Nanobody mutations against a Streptomyces Lrp/AsnC regulator

A glutamate on one strand of the target sits at the heart of this site, with arginines on a nearby helix and strand. The target is an Lrp/AsnC family transcriptional regulator from Streptomyces, possibly a single domain of it, and the binder is a 119-residue nanobody. Every structure and binding outcome here is predicted by computation, not measured.

Target sequence: MIRGYTAVIEDSRAGMLQAFIEIRLLGATDSDEIEGIAESIPEIEESHSIAGTSDALLKLRVRDVKHLQQVINAVRRTGKVEGTKTFIIMNTWTRATARAGTP

Starting nanobody: QVQLVESGGGLVQAGGTLKLSCAASGSTSSIDIMAWYRQAPGKQRELVASITSEGSTYYADSVKGRFTISKDNAENTLYLRMNSLKPEDTAVYYCKAVDDDWYRRKDYWGQGTQVTVSS

Predicted structure:
């Protein structure tokens, strides 16, 4: 009997959706307010204060679209944002830099 | 187009109570969040409280426990009940409504109502 083998590389985040939520604050632009929103919602992995008409981009990771909607709702239920806009990340390219351990 | 008209301001002694009203008229069905702001002389306008179309509320720390925001959907009227008023609450109070159309976002402001709290 011939047995095959399979190398399984598991990343517990594989198959999850990534998204940005762009927000505008009702109050004055304040990094503490933005960070407070992000800290209250575990799915948010990064907050980016930005210049322009919006105050921040929140980067998040979720299982599916239903879970994404729950996170959007949680952001809105803070009562601190006047609106949200969501961008689902379809693909990411990163410029390669010198890798760790390259002599 | 949305029009907002505030009322209910006035002079009150410290420890007193006032109830502000903001009547909204026009195309109000797209309003996602309404809020009260205030501006004291020489200071920037600050957010006091907000309420979402779903009824979730937020209060600034300076007013938490003393002020209550509410909305009467049948009358399209926003309220702010202000208890235990302090001289530092003296300001012009403004009503704001925000349209949830991200691409055509419009902020609507009332003209303001003066609240003066004497010691």
């Amino acid at each position: 009997m011939i047995r095959g083998y399979t190398a399984v590389i598991e990343d517990s985040r594989a198959g999850m959706l990534q998204a940005f939520i762009e927000i505008r604050l009702l109050g004055a632009t304040d990094s503490d307010e933005i960070e407070g929103i992000a800290e209250s919602i575990p799915e948010i992995e990064e907050s980016h204060s930005i210049a322009g008409t919006s105050d921040a981009l929140l980067k998040l990771r979720v299982r599916d679209v239903k879970h994404l909607q729950q996170v959007i709702n949680a952001v809105r239920r803070t009562g601190k944002v006047e609106g949200t806009k969501t961008f689902i990340i379809m693909n990411t390219w990163t410029r390669a830099t010198a890798r760790a351990g390259t002599p | 187009q949305v029009q907002l008209v505030e009322s209910g301001g006035g002079l009150v002694q410290a420890g007193g109570t006032l109830k502000l009203s903001c009547a909204a008229s026009g195309s109000t069905s797209s309003i996602d969040i309404m809020a009260w702001y205030r501006q004291a002389p020489g200071k920037q306008r600050e957010l006091v409280a907000s309420i979402t179309s779903e009824g979730s509320t937020y209060y600034a720390d300076s007013v938490k426990g003393r002020f209550t925001i509410s909305k009467d959907n049948a009358e399209n009227t926003l309220y702010l009940r202000m208890n235990s008023l302090k001289p530092e609450d003296t300001a012009v109070y403004y009503c704001k409504a925000v349209d949830d159309d991200w691409y055509r976002r419009k902020d609507y402001w009332g003209q303001g109502t003066q609240v003066t709290v004497s010691s």

Numbering runs sequentially along each chain, not by an antibody scheme. All mutations are in the nanobody, and target residues are marked as such. Each mutant is made from and compared with the current lead, initially the starting nanobody.

Mutant 1. How does V98L/Y103L, in CDR3, fare? Result: It ranks far lower. In the current lead, V98 rests against target E82 and Y103 against target K85, but the mutant has no reliable placement. Either the extra bulk at 98 or the lost aromatic ring at 103 could be responsible.

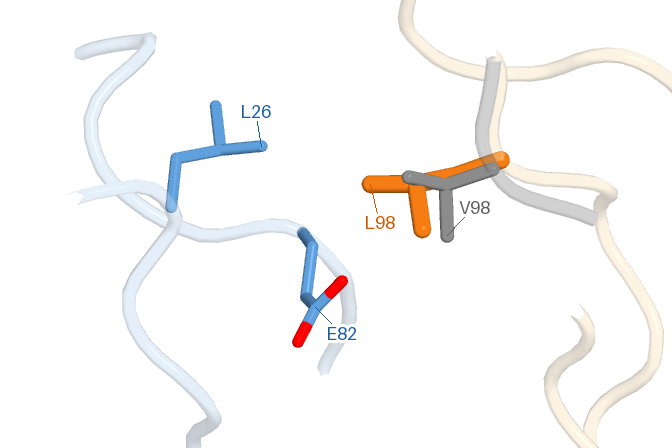
V98L near target L26 and E82, with the old side chain gray, the new one orange and target residues blue. In every panel, a dashed line is a polar contact in that particular model; the text follows the consensus of the predictions, so the two can differ.

Mutant 2. What does T52W do in CDR2? Result: Predicted affinity falls sharply. T52 only grazes target R76 and G79, and with tryptophan the complex cannot be modelled with confidence. The large ring may not fit the nanobody's present orientation.

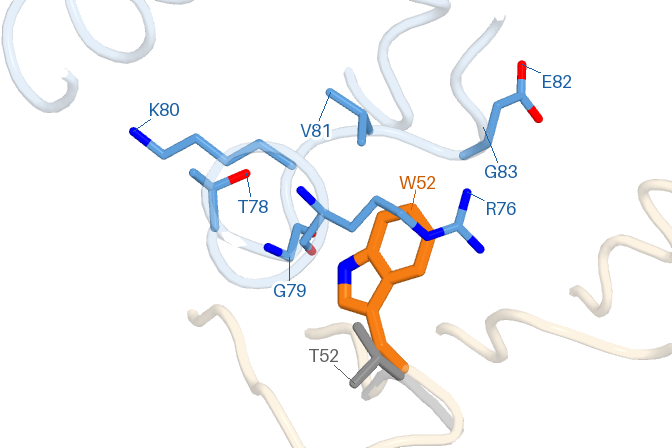
T52W beside target R76, G79 and E82.

Mutant 3. What follows from D99N in CDR3? Result: The rank is essentially unchanged, and the mutation is not kept. Neither the acid nor the amide holds a steady contact with the target. Nanobody R105 gains packing against target E82, to no evident benefit.

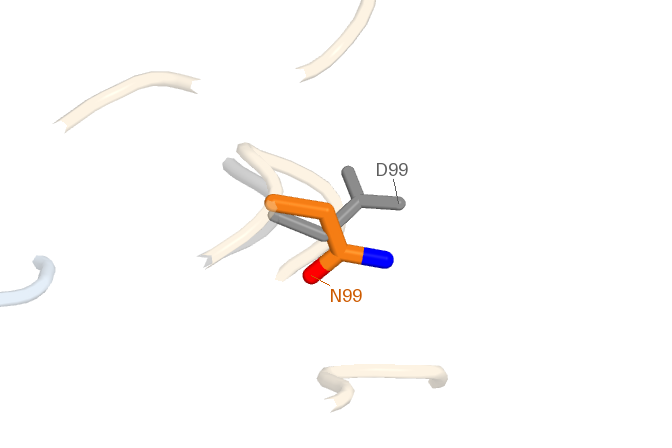
D99N, with no target residue close enough to show.

Mutant 4. Where does S50G, in CDR2, rank? Result: It ranks much lower. S50 hydrogen-bonds to the backbone of target G79, in a loop, whereas the mutant finds no dependable pose. Glycine removes the hydroxyl and adds flexibility, either of which could loosen this anchor.

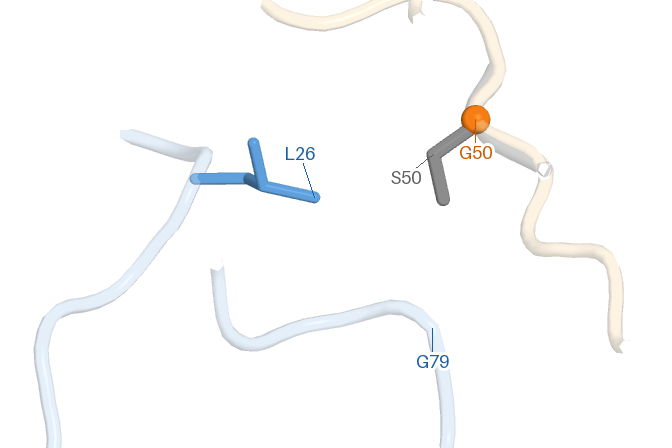
S50G near target L26 and G79.

Mutant 5. What happens with the CDR3 charge reversal R105D? Result: Predicted affinity falls steeply. R105 lies against target R24, despite their like charges, and hydrogen-bonds to the backbone of target E82. Aspartate might seem a better partner for R24, yet the pose becomes uncertain. It is probably too short, and it cannot donate the hydrogen bond.

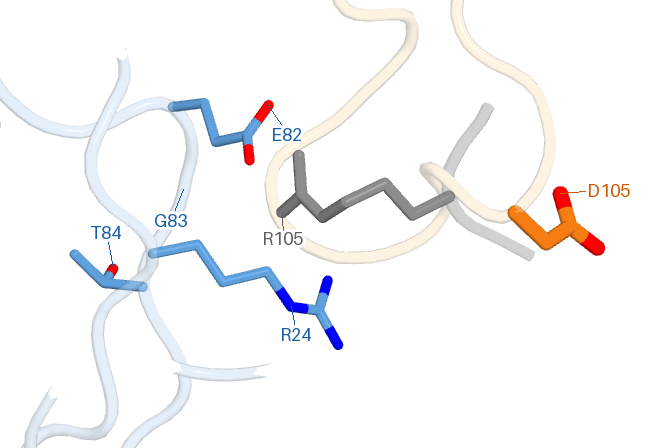
R105D near target R24 and E82.

Mutant 6. How does I33R/K96D, spanning CDR1 and CDR3, compare? Result: The pair ranks far lower, with no trustworthy pose. In the current lead, I33 nestles against target L26, G79 and E82, while K96 forms a salt bridge with E82. The mutant puts a charge in a nonpolar contact and an acid opposite an acid; either could do the damage.

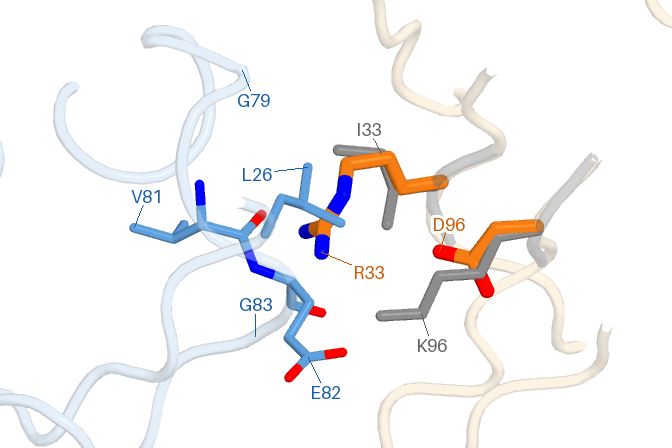
I33R/K96D near target L26, G79 and E82.

Mutant 7. What is the effect of Y103G in CDR3? Result: Predicted affinity falls. Tyrosine lies against target K85, and glycine leaves the binding arrangement in doubt. Lost packing or a floppier loop beside nanobody W102 may explain it.

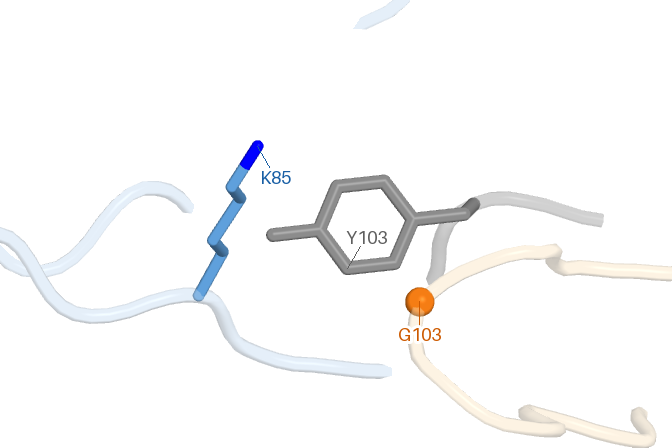
Y103G beside target K85.

Mutant 8. How does S56R fare in CDR2? Result: It ranks much lower. The small serine sits against target R77 on the helix, and the mutant has no convincing placement. A long, positive side chain probably meets both crowding and repulsion there.

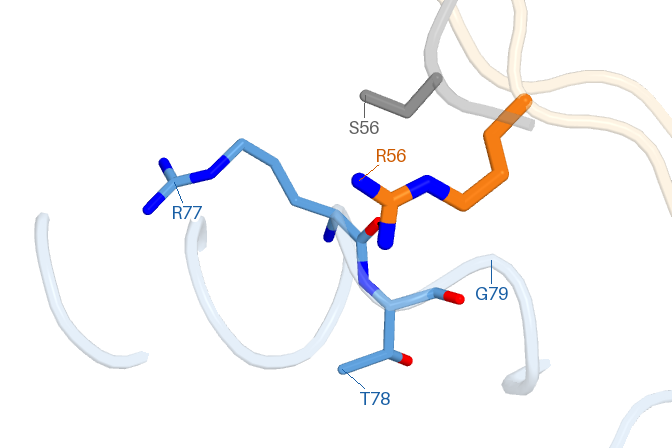
S56R near target R77, T78 and G79.

Mutant 9. What does T52W/Y103E do across CDR2 and CDR3? Result: It ranks higher and becomes the current lead. The pose shifts, and where threonine only brushed the surface, W52 packs against target R76, V81, E82 and G83. E103 gives up tyrosine's contact with target K85 and makes no steady replacement. Nanobody E54 now leans on target R76 and Y58 on target T78, while I33 leaves target L26 and G79, and framework Y37 loses its hydrogen bond to the L26 backbone. Since T52W alone ranks far lower, Y103E may allow the shift that accommodates the ring, though it is not tested alone.

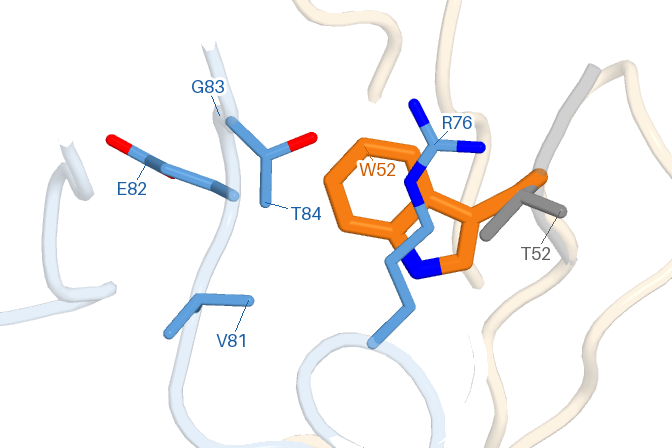
T52W with target R76, V81, E82 and G83.

Mutant 10. What does D99N do in this background? Result: Predicted affinity rises, and this mutant is the new lead. Position 99 still has no steady target contact, but W102 gains a backbone hydrogen bond to target R24, while D32 loses its salt bridge to target R76. The effect is presumably indirect, through CDR3 shape, and depends on context, since mutant 3 shows no gain.

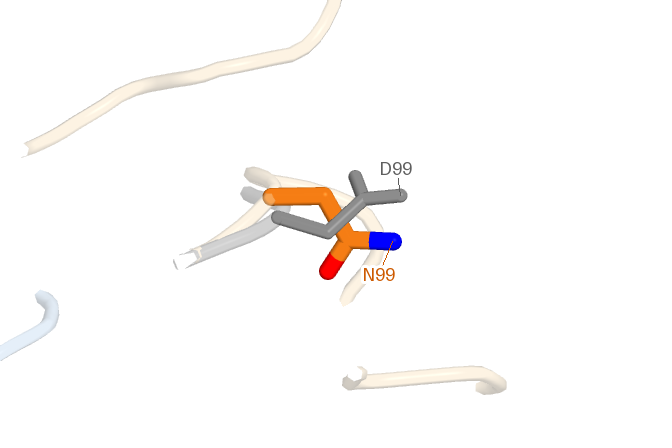
D99N, with no target residue in drawing range.

Mutant 11. Where does D32S, in CDR1, rank? Result: It ranks lower. Aspartate only skims target R76, and serine only skims target E82. Such light contacts explain little, though a negative charge near R76 may help even without a salt bridge.

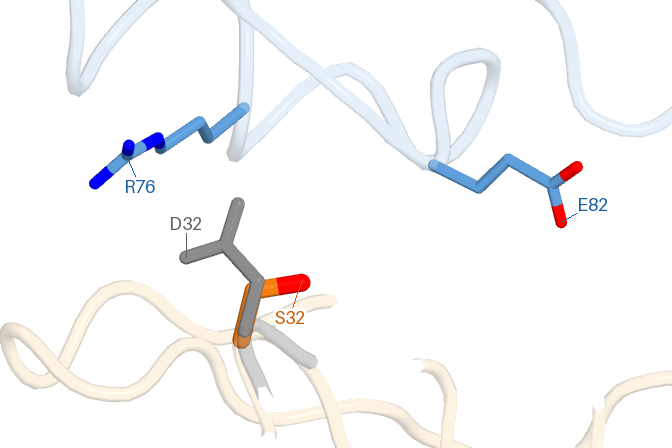
D32S near target R76 and E82.

Mutant 12. How does S56R fare on the current lead? Result: Predicted affinity again falls sharply. S56 now lightly touches target N73, R76 and R77, and arginine leaves the pose unresolved. This positive stretch of helix seems a poor neighbor for another arginine in either orientation.

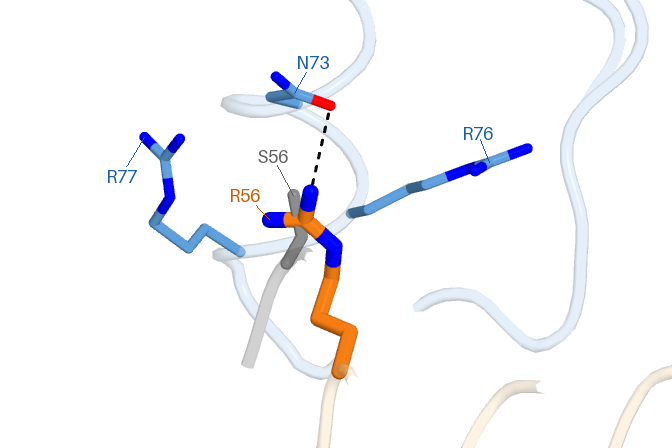
S56R near target N73, R76 and R77.

Mutant 13. What follows from D32I in CDR1? Result: It ranks far lower. Aspartate's slight contact with target R76 gives way to a complex with no reliable pose. Isoleucine removes the charge, as serine does, and its branched, nonpolar bulk may suit these charged surroundings even less.

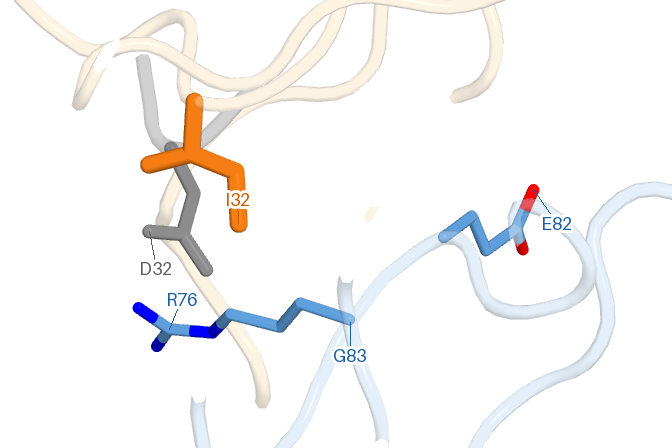
D32I near target R76, E82 and G83.

Mutant 14. What is the effect of I31F in CDR1? Result: The mutant ranks higher and takes over as the current lead. Neither side chain steadily touches the target, and the only contact change is that R105 stops packing against target R24. The contacts do not explain the gain, though phenylalanine might help shape CDR1.

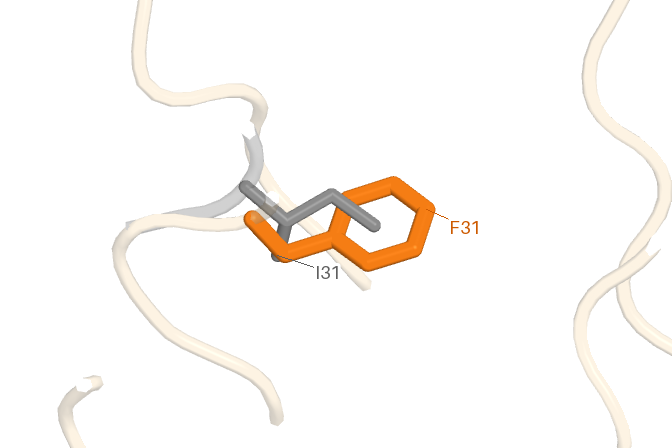
I31F, with no target residue near enough to draw.

Mutant 15. How does W52N, in CDR2, compare? Result: Predicted affinity falls steeply. Asparagine trades the ring's packing on target R76, V81, E82 and G83 for a hydrogen bond to the R76 backbone. E54 loses its packing and salt bridge with R76, and Y58 leaves target T78. I33 and Y37 return to target L26, and I33 packs on E82, as in the starting design. Tryptophan thus appears to hold the shifted pose in place.

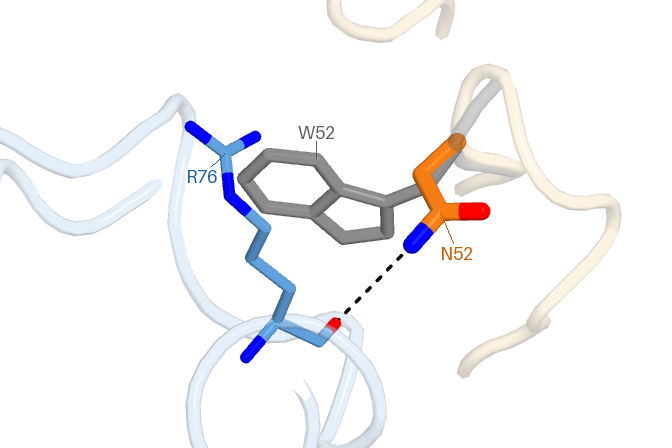
W52N beside target R76.

Mutant 16. What happens with R105N in CDR3? Result: It ranks lower. Asparagine makes no steady contact, so the hydrogen bond to the target E82 backbone is gone. I33 gains packing on E82 and framework L47 on target L26, while K96 comes near the like charge of target R24. As with aspartate, the shorter side chain probably lacks arginine's reach.

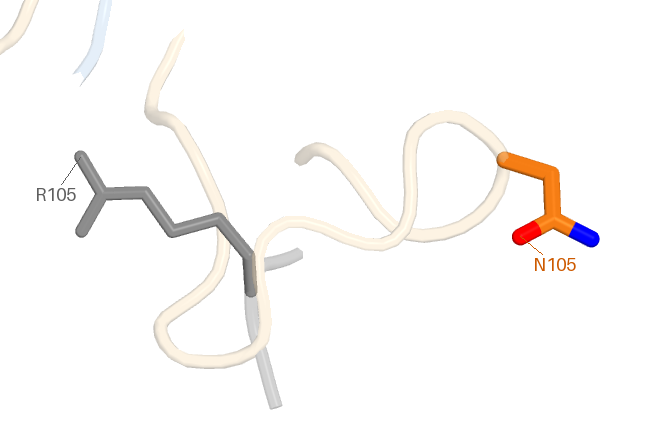
R105N, with no target residue close enough to show.

Mutant 17. Where does D32E/V98E, in CDR1 and CDR3, rank? Result: It ranks much lower and has no dependable pose. In the current lead, D32 grazes target R76 and V98 grazes target E82. Glutamate at 98 could repel E82, and the longer acid at 32 may fit poorly, but their effects cannot be separated.

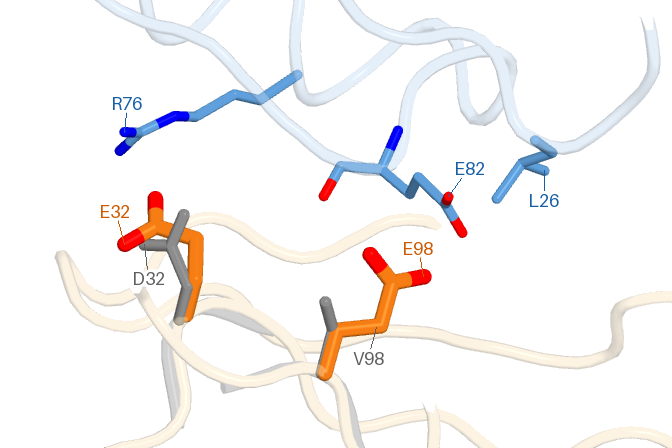
D32E/V98E near target L26, R76 and E82.

Mutant 18. What does D107I do in CDR3? Result: Predicted affinity falls. D107 sits near the like charge of target E82, which isoleucine only brushes. R105 swaps its hydrogen bond to the E82 backbone for a salt bridge with that residue, and D100 gains a salt bridge with target R24. Despite the apparent repulsion, D107 may help position R105 for the backbone bond.

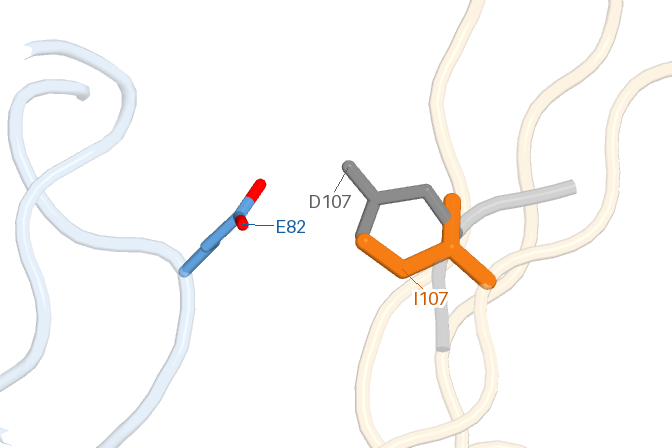
D107I beside target E82.

The best design overall is mutant 14, carrying I31F/T52W/D99N/Y103E. It ranks far higher than the starting nanobody, and its interface is predicted with confidence.

Final nanobody: QVQLVESGGGLVQAGGTLKLSCAASGSTSSFDIMAWYRQAPGKQRELVASIWSEGSTYYADSVKGRFTISKDNAENTLYLRMNSLKPEDTAVYYCKAVNDDWERRKDYWGQGTQVTVSS

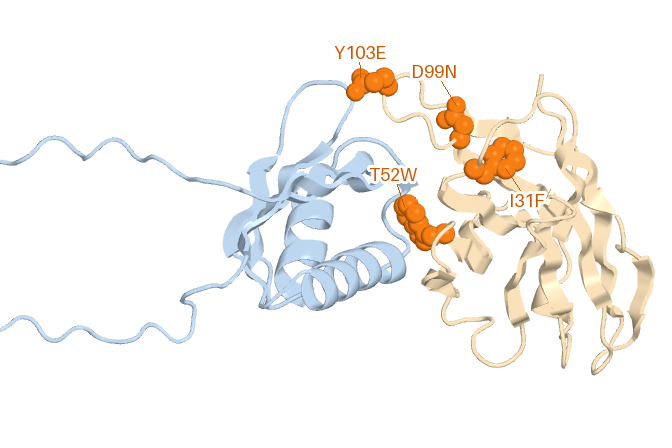
The final complex, with the target pale blue, the nanobody pale orange and the side chains that differ from the start as orange spheres.

For this target, the predictions favor two tryptophans supported by charged partners. W52 covers target R76 and V81 through G83, a gain seen only alongside E103. W102, never mutated here, lies across target E22, R24 and G83 through K85, and its backbone hydrogen-bonds to R24. The acid E54 pairs with target R76, the aromatic Y58 rests on target T78 and G79, and the base K96 pairs with target E82. Position 105 does best with a long hydrogen-bond donor that reaches the E82 backbone.

At the margins, the predictions favor aspartate at 32 and 107, and F31 and N99 help without steady target contact. They disfavor arginine at 56, facing the positive helix, glycine at 50 in the starting pose, and short side chains at 105. New acids near target E82 are suspect, though tested only in paired mutations or at 105. Like-charge neighbors are not automatically faults to remove: every replacement tried for R105 or D107 lowers predicted affinity.